Researcher: The binder covers a surface of the DNA polymerase III chi subunit from Agaribacter that is made mostly of loops, with a helix alongside. It is a 70-residue minibinder.

Target sequence: MPSQVIFHELDASVDDAAAILSLAIALIEQGFDAKRYTTVVCADKAQAEAVDELLWQNPADRFIPHALYGEGDDKPVPVEIIWQQALSSGGKIRNRRLIVNMSMEMIENFHQIECIHDFVPSDTTEKANARARYANYKNAQCNMSFNKAKSN

Starting binder: MSDDDDDDDDEAEFEASVKFYRAFSDEELLSLLEEAPKKNHRYYASVFVAILFSRGSVPWAELHRLARRR

Structure prediction before any mutation:
């Protein structure tokens, strides 16, 4: 079955870094509620650490099990967090269900993934880069969707 | 069955761990959570915190502090 790739427009009234974190947490929560193992792919370790910290505090009504790359061992948890340099150094995306891609890069081996969430930032250059990712996934015959900016 | 790296097997294992440890008391789970990190520490800490959180008997701030050690 073709991979589903959903692009989410970030809220232009909010700094891109804050907007992506807020929306990513909501998407992680949705995946957890749907019982889908999720990998969060971040641009760098600092972003991964920010996601890790936010998941200890959000959502307020339940704990979403999560691990930063290097903290887990052989046994994965429902949400795993990794960043581009770790992937380049031999780290792997271990699940095939759901990716929340905050990295602004294409997901390698995306055809093996059931669903990928991606983002369209408000910054002009990064918006153009996101459109290029959209076109690449579409040309690879992925099932494309686009959602306008959402607030919770 | 899919490949050995299949998330279906991993999710079932996590759920089975939660079911197994749900029989443990708060005191036992807290003791396990306080131990020095071992292999798969984050996995087991996640199991224990998920159970303890669902019971509501231990303050969240304490669970958070204990689970984040190391």
């Amino acid at each position: 079955m073709p991979s589903q790739v959903i692009f989410h427009e970030l809220d232009a009234s909010v700094d891109d870094a804050a907007a992506i974190l807020s929306l990513a947490i909501a998407l992680i929560e949705q995946g957890f509620d749907a019982k889908r193992y999720t990998t969060v792919v971040c641009a760098d370790k600092a972003q991964a650490e920010a996601v890790d910290e936010l998941l200890w505090q959000n959502p307020a009504d339940r704990f979403i099990p999560h691990a930063l790359y290097g903290e887990g061992d052989d046994k994965p948890v429902p949400v795993e967090i990794i960043w581009q340099q770790a992937l380049s150094s031999g780290g792997k995306i271990r699940n095939r269900r759901l990716i929340v891609n905050m990295s602004m890069e294409m997901i390698e081996n995306f055809h093996q993934i059931e669903c990928i969430h991606d983002f369209v930032p408000s910054d002009t250059t990064e918006k153009a880069n996101a459109r290029a990712r959209y076109a690449n996934y579409k040309n690879a015959q992925c099932n494309m969707s686009f959602n306008k900016a959402k607030s919770n | 069955m899919s490949d050995d790296d299949d998330d279906d097997d991993d999710e079932a294992e996590f759920e089975a761990s939660v079911k197994f440890y749900r029989a443990f008391s708060d005191e036992e789970l807290l003791s396990l959570l306080e131990e020095a990190p071992k292999k798969n520490h984050r996995y087991y800490a996640s199991v224990f915190v998920a159970i303890l959180f669902s019971r509501g008997s231990v303050p969240w701030a304490e669970l958070h502090r204990l689970a984040r050690r190391r």

Modeller: All the structures and effects on binding here come from prediction, and none from laboratory measurement.

Researcher: Can you tell me whether leucine in place of the binder's Arg42, glutamate in place of Tyr43 and tyrosine in place of His64 improve or worsen binding?

Modeller: They worsen predicted binding greatly, leaving no reliable placement on the target. Arg42 originally hydrogen-bonds to the backbone of target His66 and forms a salt bridge with Glu71. Tyr43 rests on target Lys75 and Val77, and His64 on Trp56. No single mutation can be blamed, and the starting design remains the current lead.

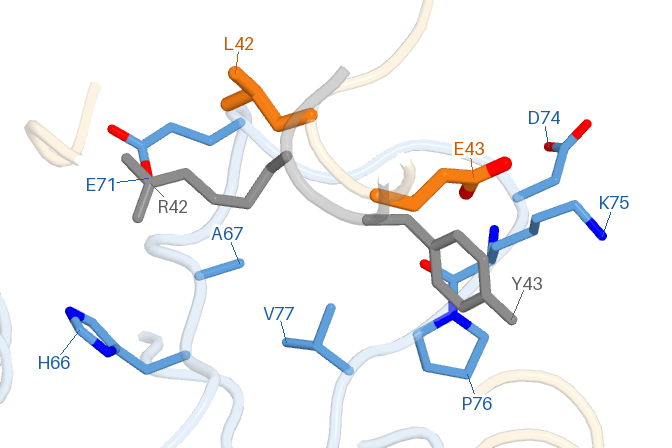
Leucine at 42 and glutamate at 43, overlaid on the earlier pose near target His66, Glu71 and Lys75, with old side chains gray, new ones orange and target residues blue. Each close-up shows one of several predicted models, with close polar atoms joined by dashes; the description keeps to bonds found in a majority of the models.

Researcher: Could leucine in place of Phe53 cost the binder some grip?

Modeller: Yes, the modelled grip loosens, so it is dropped. Phenylalanine, in the third helix, lies against target Asp61, Arg62 and Phe63. Leucine loses Asp61, perhaps because it has less reach.

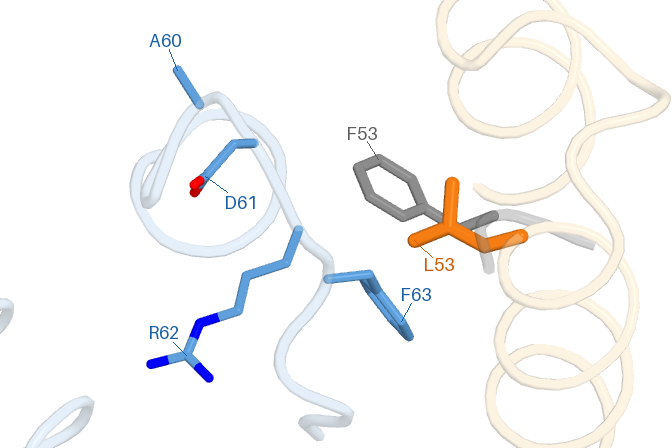
Leucine replacing Phe53 beside target Asp61, Arg62 and Phe63.

Researcher: Is tryptophan in place of Phe14 a neutral change?

Modeller: No, it's predicted to be beneficial, and this becomes the current lead. From the first helix, phenylalanine touches target Pro65 and Pro78, and tryptophan adds Tyr37. Prolines stack well against aromatic faces, so the broader ring probably fills this patch better, although a few contacts elsewhere are lost.

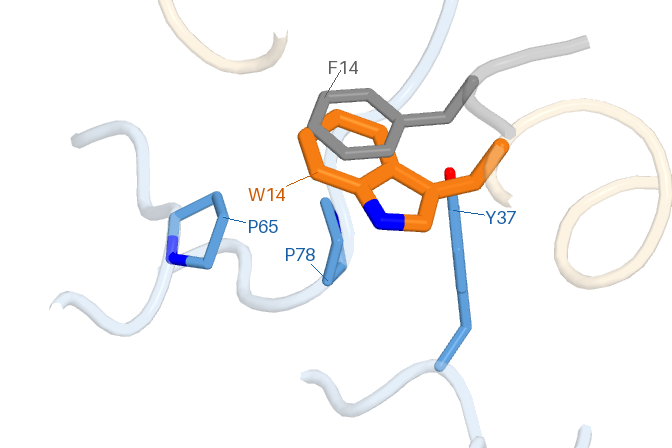
Tryptophan replacing Phe14 among target Tyr37, Pro65 and Pro78.

Researcher: Do proline in place of Asp7, tyrosine in place of Phe20 and tyrosine in place of Ala50 reduce binding?

Modeller: Yes, they reduce it in the prediction, and none is kept at this step. Position 7 loses a salt bridge to target Arg96, while position 20 has no lasting contact either way. Tyr50 settles against target Phe32 and Pro65, where alanine only grazes Phe63 and Pro65. The binder also loses backbone hydrogen bonds to target Asp73. These effects can't be separated.

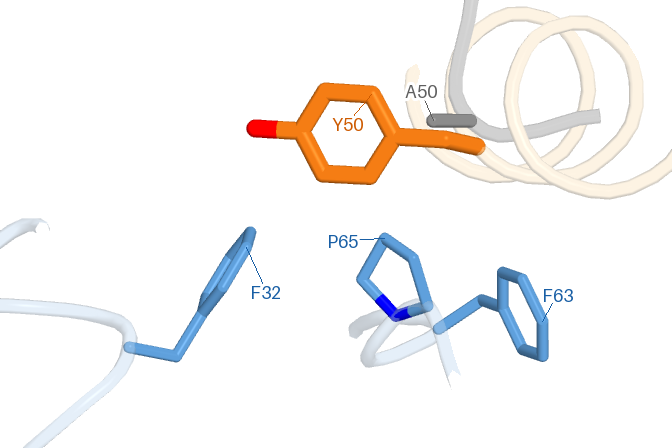
Tyrosine replacing Ala50 near target Phe32, Phe63 and Pro65.

Researcher: Determine whether binding rises with leucine in place of Ser46.

Modeller: No, computed binding stays about flat, and serine stays. Leucine sits against target Phe63, Pro65 and Val77, which serine hardly reaches. Binder Arg42 loses contact with target Ala67, which may offset the extra nonpolar packing.

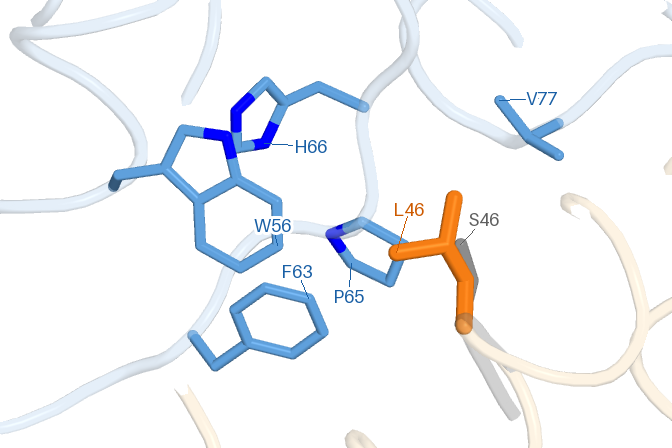
Leucine replacing Ser46 near target Phe63, Pro65 and Val77.

Researcher: Does glutamine in place of Arg42 improve or worsen binding?

Modeller: It is predicted to worsen it sharply and is discarded. Glutamine still touches target Ala67 and Glu71, but loses the Glu71 salt bridge and the hydrogen bonds to His66 and Asp73. Arginine's long, positive side chain seems to fasten the third helix to this acidic loop.

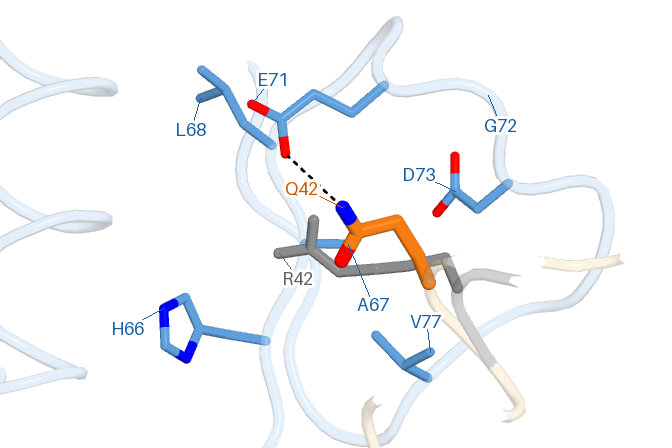
Glutamine replacing Arg42 near target His66, Ala67, Glu71 and Asp73.

Researcher: Could phenylalanine in place of Val49, tyrosine in place of Arg68 and lysine in place of Arg70 cost some grip?

Modeller: Yes, the predicted grip loosens drastically, with no trustworthy pose, so the current lead stands. Val49 normally meets target Phe63, Arg68 pairs with Glu53 and leans on Trp56, and Arg70 pairs with Glu71. Crowding at 49 or lost charge at 68 could each be responsible.

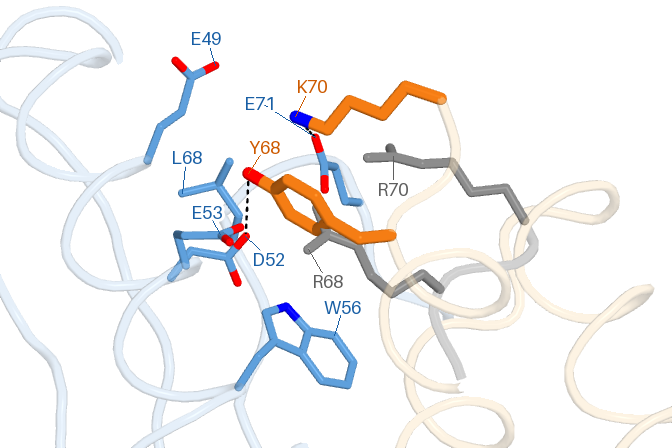
Tyrosine at 68 and lysine at 70 near target Glu53, Trp56 and Glu71.

Researcher: Are methionine in place of Lys39, glutamate in place of Arg42 and asparagine in place of Tyr43 neutral together?

Modeller: No, they're highly detrimental in the prediction, which finds no dependable binding position, and they are dropped. Lys39 only brushes target Asp73 and Asp74. More likely culprits are the negative charge brought toward target Glu71 and the removal of the ring from Lys75 and Val77.

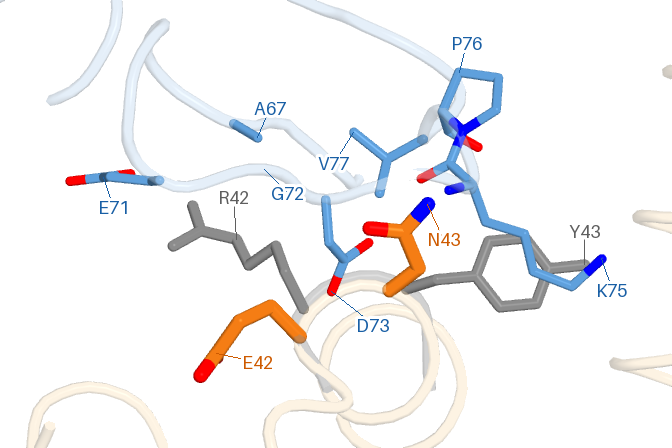
Glutamate at 42 and asparagine at 43, overlaid on the earlier pose near target Glu71, Lys75 and Val77.

Researcher: Does aspartate in place of Tyr43 reduce binding?

Modeller: Yes, it reduces modelled binding heavily, leaving the pose uncertain, so tyrosine stays. Short, charged aspartate probably can't replace a ring lying across target Lys75 and Val77, and the loop already carries several acids.

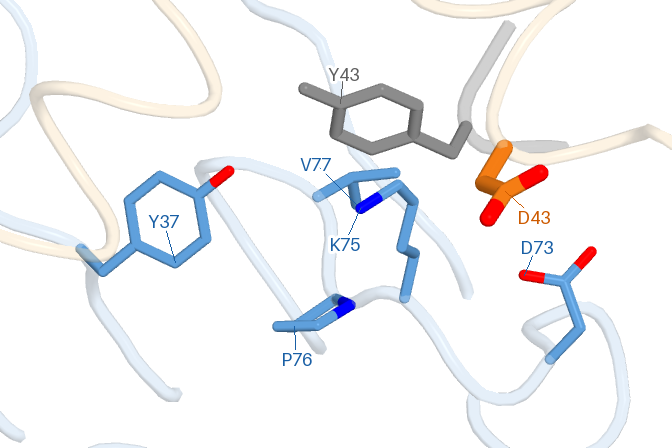
Aspartate replacing Tyr43, overlaid on the earlier pose near target Asp73, Lys75 and Val77.

Researcher: Determine whether binding rises with leucine in place of Phe53, now that Trp14 is present.

Modeller: No, it is predicted to fall steeply, and the mutation is rejected again. Phenylalanine's contacts with target Asp61, Arg62 and Phe63 give way to an unsettled pose. The contacts don't explain why the penalty is larger this time.

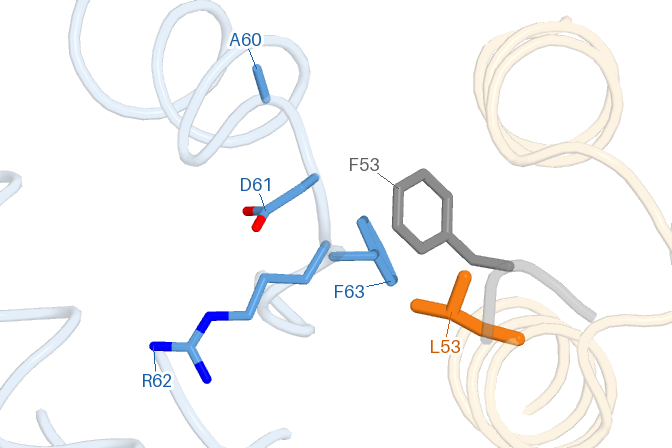
Leucine replacing Phe53 near target Ala60, Asp61, Arg62 and Phe63.

Researcher: Does glutamate in place of Tyr43, on its own, improve or worsen binding?

Modeller: It worsens computed binding greatly, with no credible placement, and isn't kept. Despite its extra length, it fares like aspartate. A possible pairing with target Lys75 apparently can't substitute for tyrosine's contact with Lys75 and Val77.

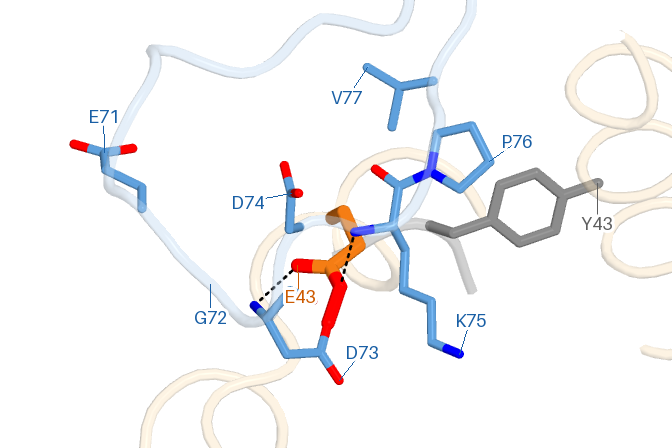
Glutamate replacing Tyr43 near target Asp73, Lys75 and Val77.

Researcher: Could glycine in place of Glu13, phenylalanine in place of Asn40 and phenylalanine in place of Ser46 cost some grip?

Modeller: Yes, the expected grip is far looser and the pose unreliable, so the current lead is unchanged. Glu13 normally pairs with target Lys75, and Asn40, in a binder loop, hydrogen-bonds along Asp73 to Lys75. Glycine may also weaken the first helix, and a ring at 46 may crowd target Phe63 and Pro65.

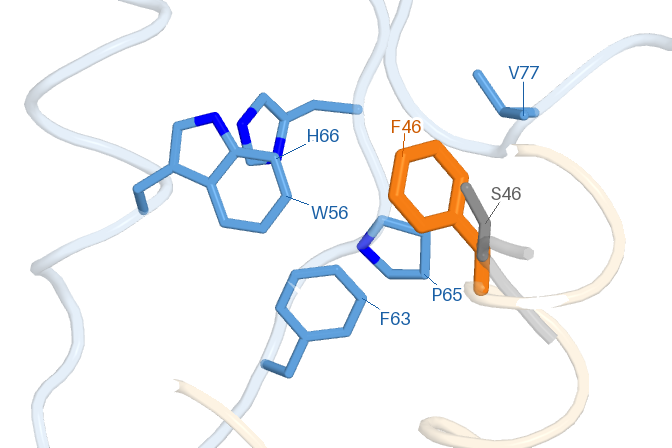
Phenylalanine replacing Ser46 near target Phe63, Pro65 and Val77.

Researcher: Are glutamine in place of Glu15, histidine in place of Asn40 and leucine in place of Tyr43 neutral?

Modeller: No, they're predicted to be strongly detrimental, and are set aside. The binder shifts on the target. Position 15 loses its salt bridge to target Lys35, position 40 lets go of the loop, and Leu43 touches Glu71 and Asp73 instead of Lys75 and Val77. Together, the original residues may keep the binder aligned.

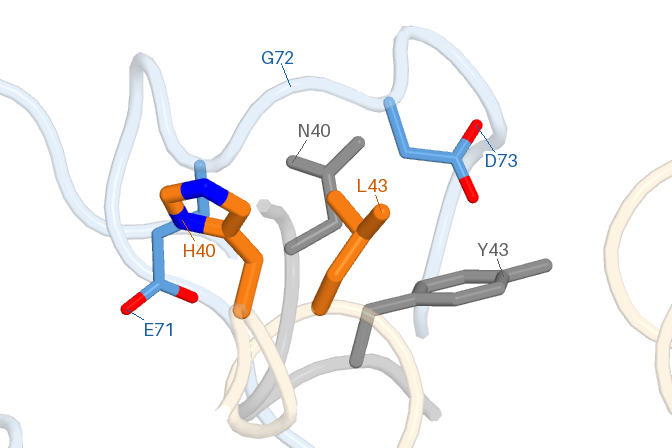
Leucine at 43 and histidine at 40 near target Glu71, Gly72 and Asp73, with the old binder overlaid on the new pose.

Researcher: Do proline in place of Asp7, tyrosine in place of Ala50 and lysine in place of Phe53 reduce binding?

Modeller: No, they greatly increase predicted binding, and all three enter the current lead. Pro7 gives up the salt bridge but nestles against target Arg96 and Arg97. Tyr50 spans target Phe32, Phe63 and Pro65. Lys53 keeps phenylalanine's contacts with Asp61, Arg62 and Phe63 and adds a hydrogen bond to the Ala60 backbone, as suits a long chain with a polar tip. Pro7 and Tyr50 fared worse alongside Tyr20, so context matters, but lysine is never tested alone.

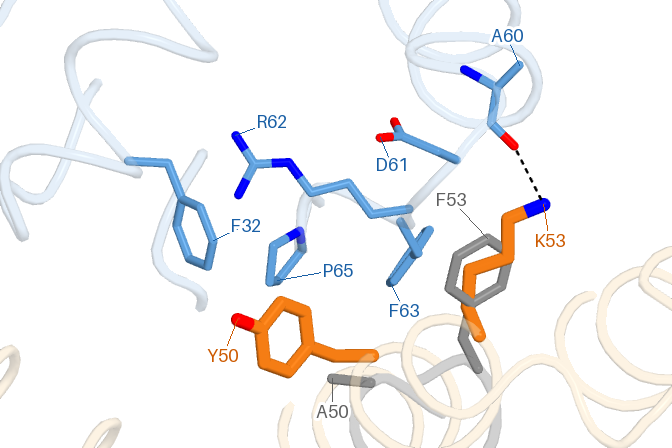
Lysine at 53 and tyrosine at 50 near target Phe32, Ala60, Phe63 and Pro65.

Researcher: Determine whether binding rises with lysine in place of Arg42, glutamine in place of Lys53 and glutamate in place of Arg70.

Modeller: No, modelled binding falls a long way, and none is retained. Lys42 keeps the salt bridge to target Glu71 but loses His66 and Ala67. Gln53 hydrogen-bonds to the backbone of target Asp61 instead of Ala60 and loses Phe63. Position 70 has no stable contact before or after. Charge alone may be insufficient at 42, though this step doesn't isolate it.

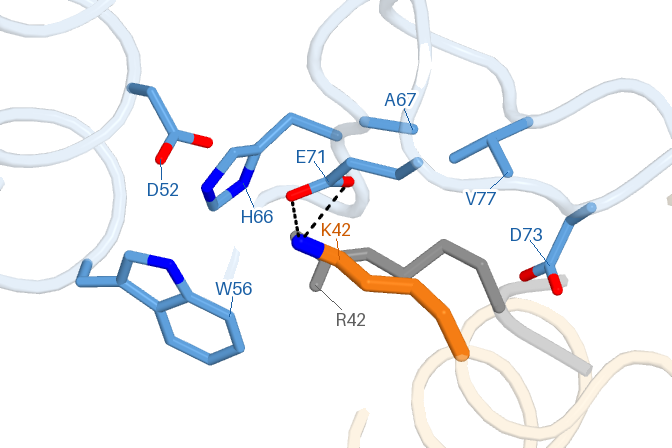
Lysine replacing Arg42 near target His66, Ala67 and Glu71.

Researcher: Does glutamate in place of His64 improve or worsen binding?

Modeller: Neither; it looks neutral in the prediction, and histidine stays. This fourth-helix position trades contact with target Trp56 for a hydrogen bond to Gln57, whose benefit may be cancelled by repulsion from target Glu53.

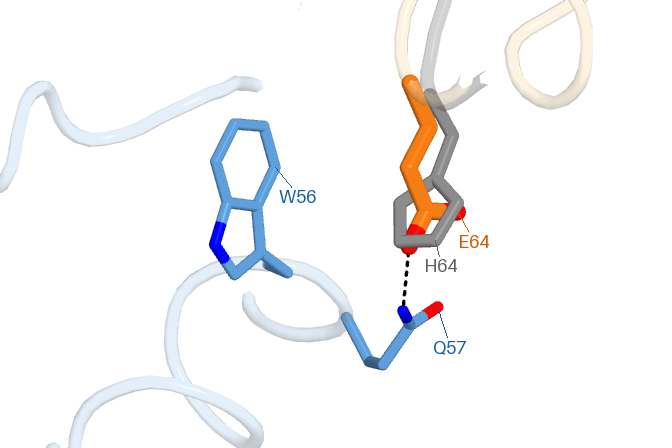
Glutamate replacing His64 near target Trp56 and Gln57.

Researcher: Could phenylalanine in place of Tyr50 cost some grip?

Modeller: No, the predicted grip stays about as before, and tyrosine is retained. Both rings contact target Phe32, Phe63 and Pro65, suggesting that the hydroxyl adds little.

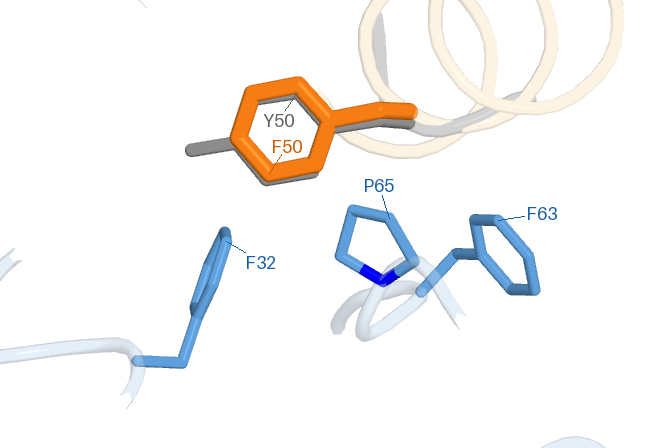
Phenylalanine replacing Tyr50 against target Phe32, Phe63 and Pro65.

Researcher: Which design is best overall?

Modeller: The one carrying Pro7, Trp14, Tyr50 and Lys53. It is predicted to bind far better than the start, with a confidently modelled interface.

Final binder: MSDDDDPDDDEAEWEASVKFYRAFSDEELLSLLEEAPKKNHRYYASVFVYILKSRGSVPWAELHRLARRR

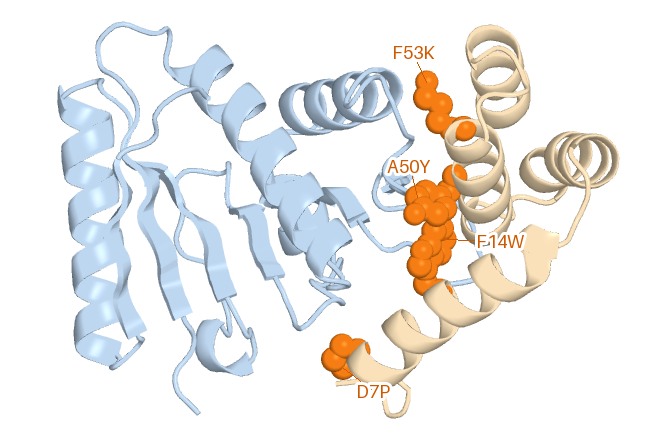
The final complex, with the target pale blue, the binder pale orange and side chains that differ from the start as orange spheres.

Researcher: What does this target want from a binder?

Modeller: The predictions favor arginine at 42, reaching target Glu71 and the His66 backbone, and tyrosine at 43 across Lys75 and Val77. They favor tryptophan at 14 and, in the best combination, an aromatic ring at 50, both around target Pro65. That combination includes proline at 7 and lysine at 53, reaching the target's Ala60 backbone. In support, binder Asn40 holds the acidic loop, first-helix acids pair with target Lys35, Lys75 and Arg97, and the fourth helix covers Trp56, with Arg68 meeting Asp52 and Glu53.

The predictions argue against acids at 43, glutamine at 42 and leucine at 53. Positions 46 and 64 tolerate the single mutations tried, without a computed gain.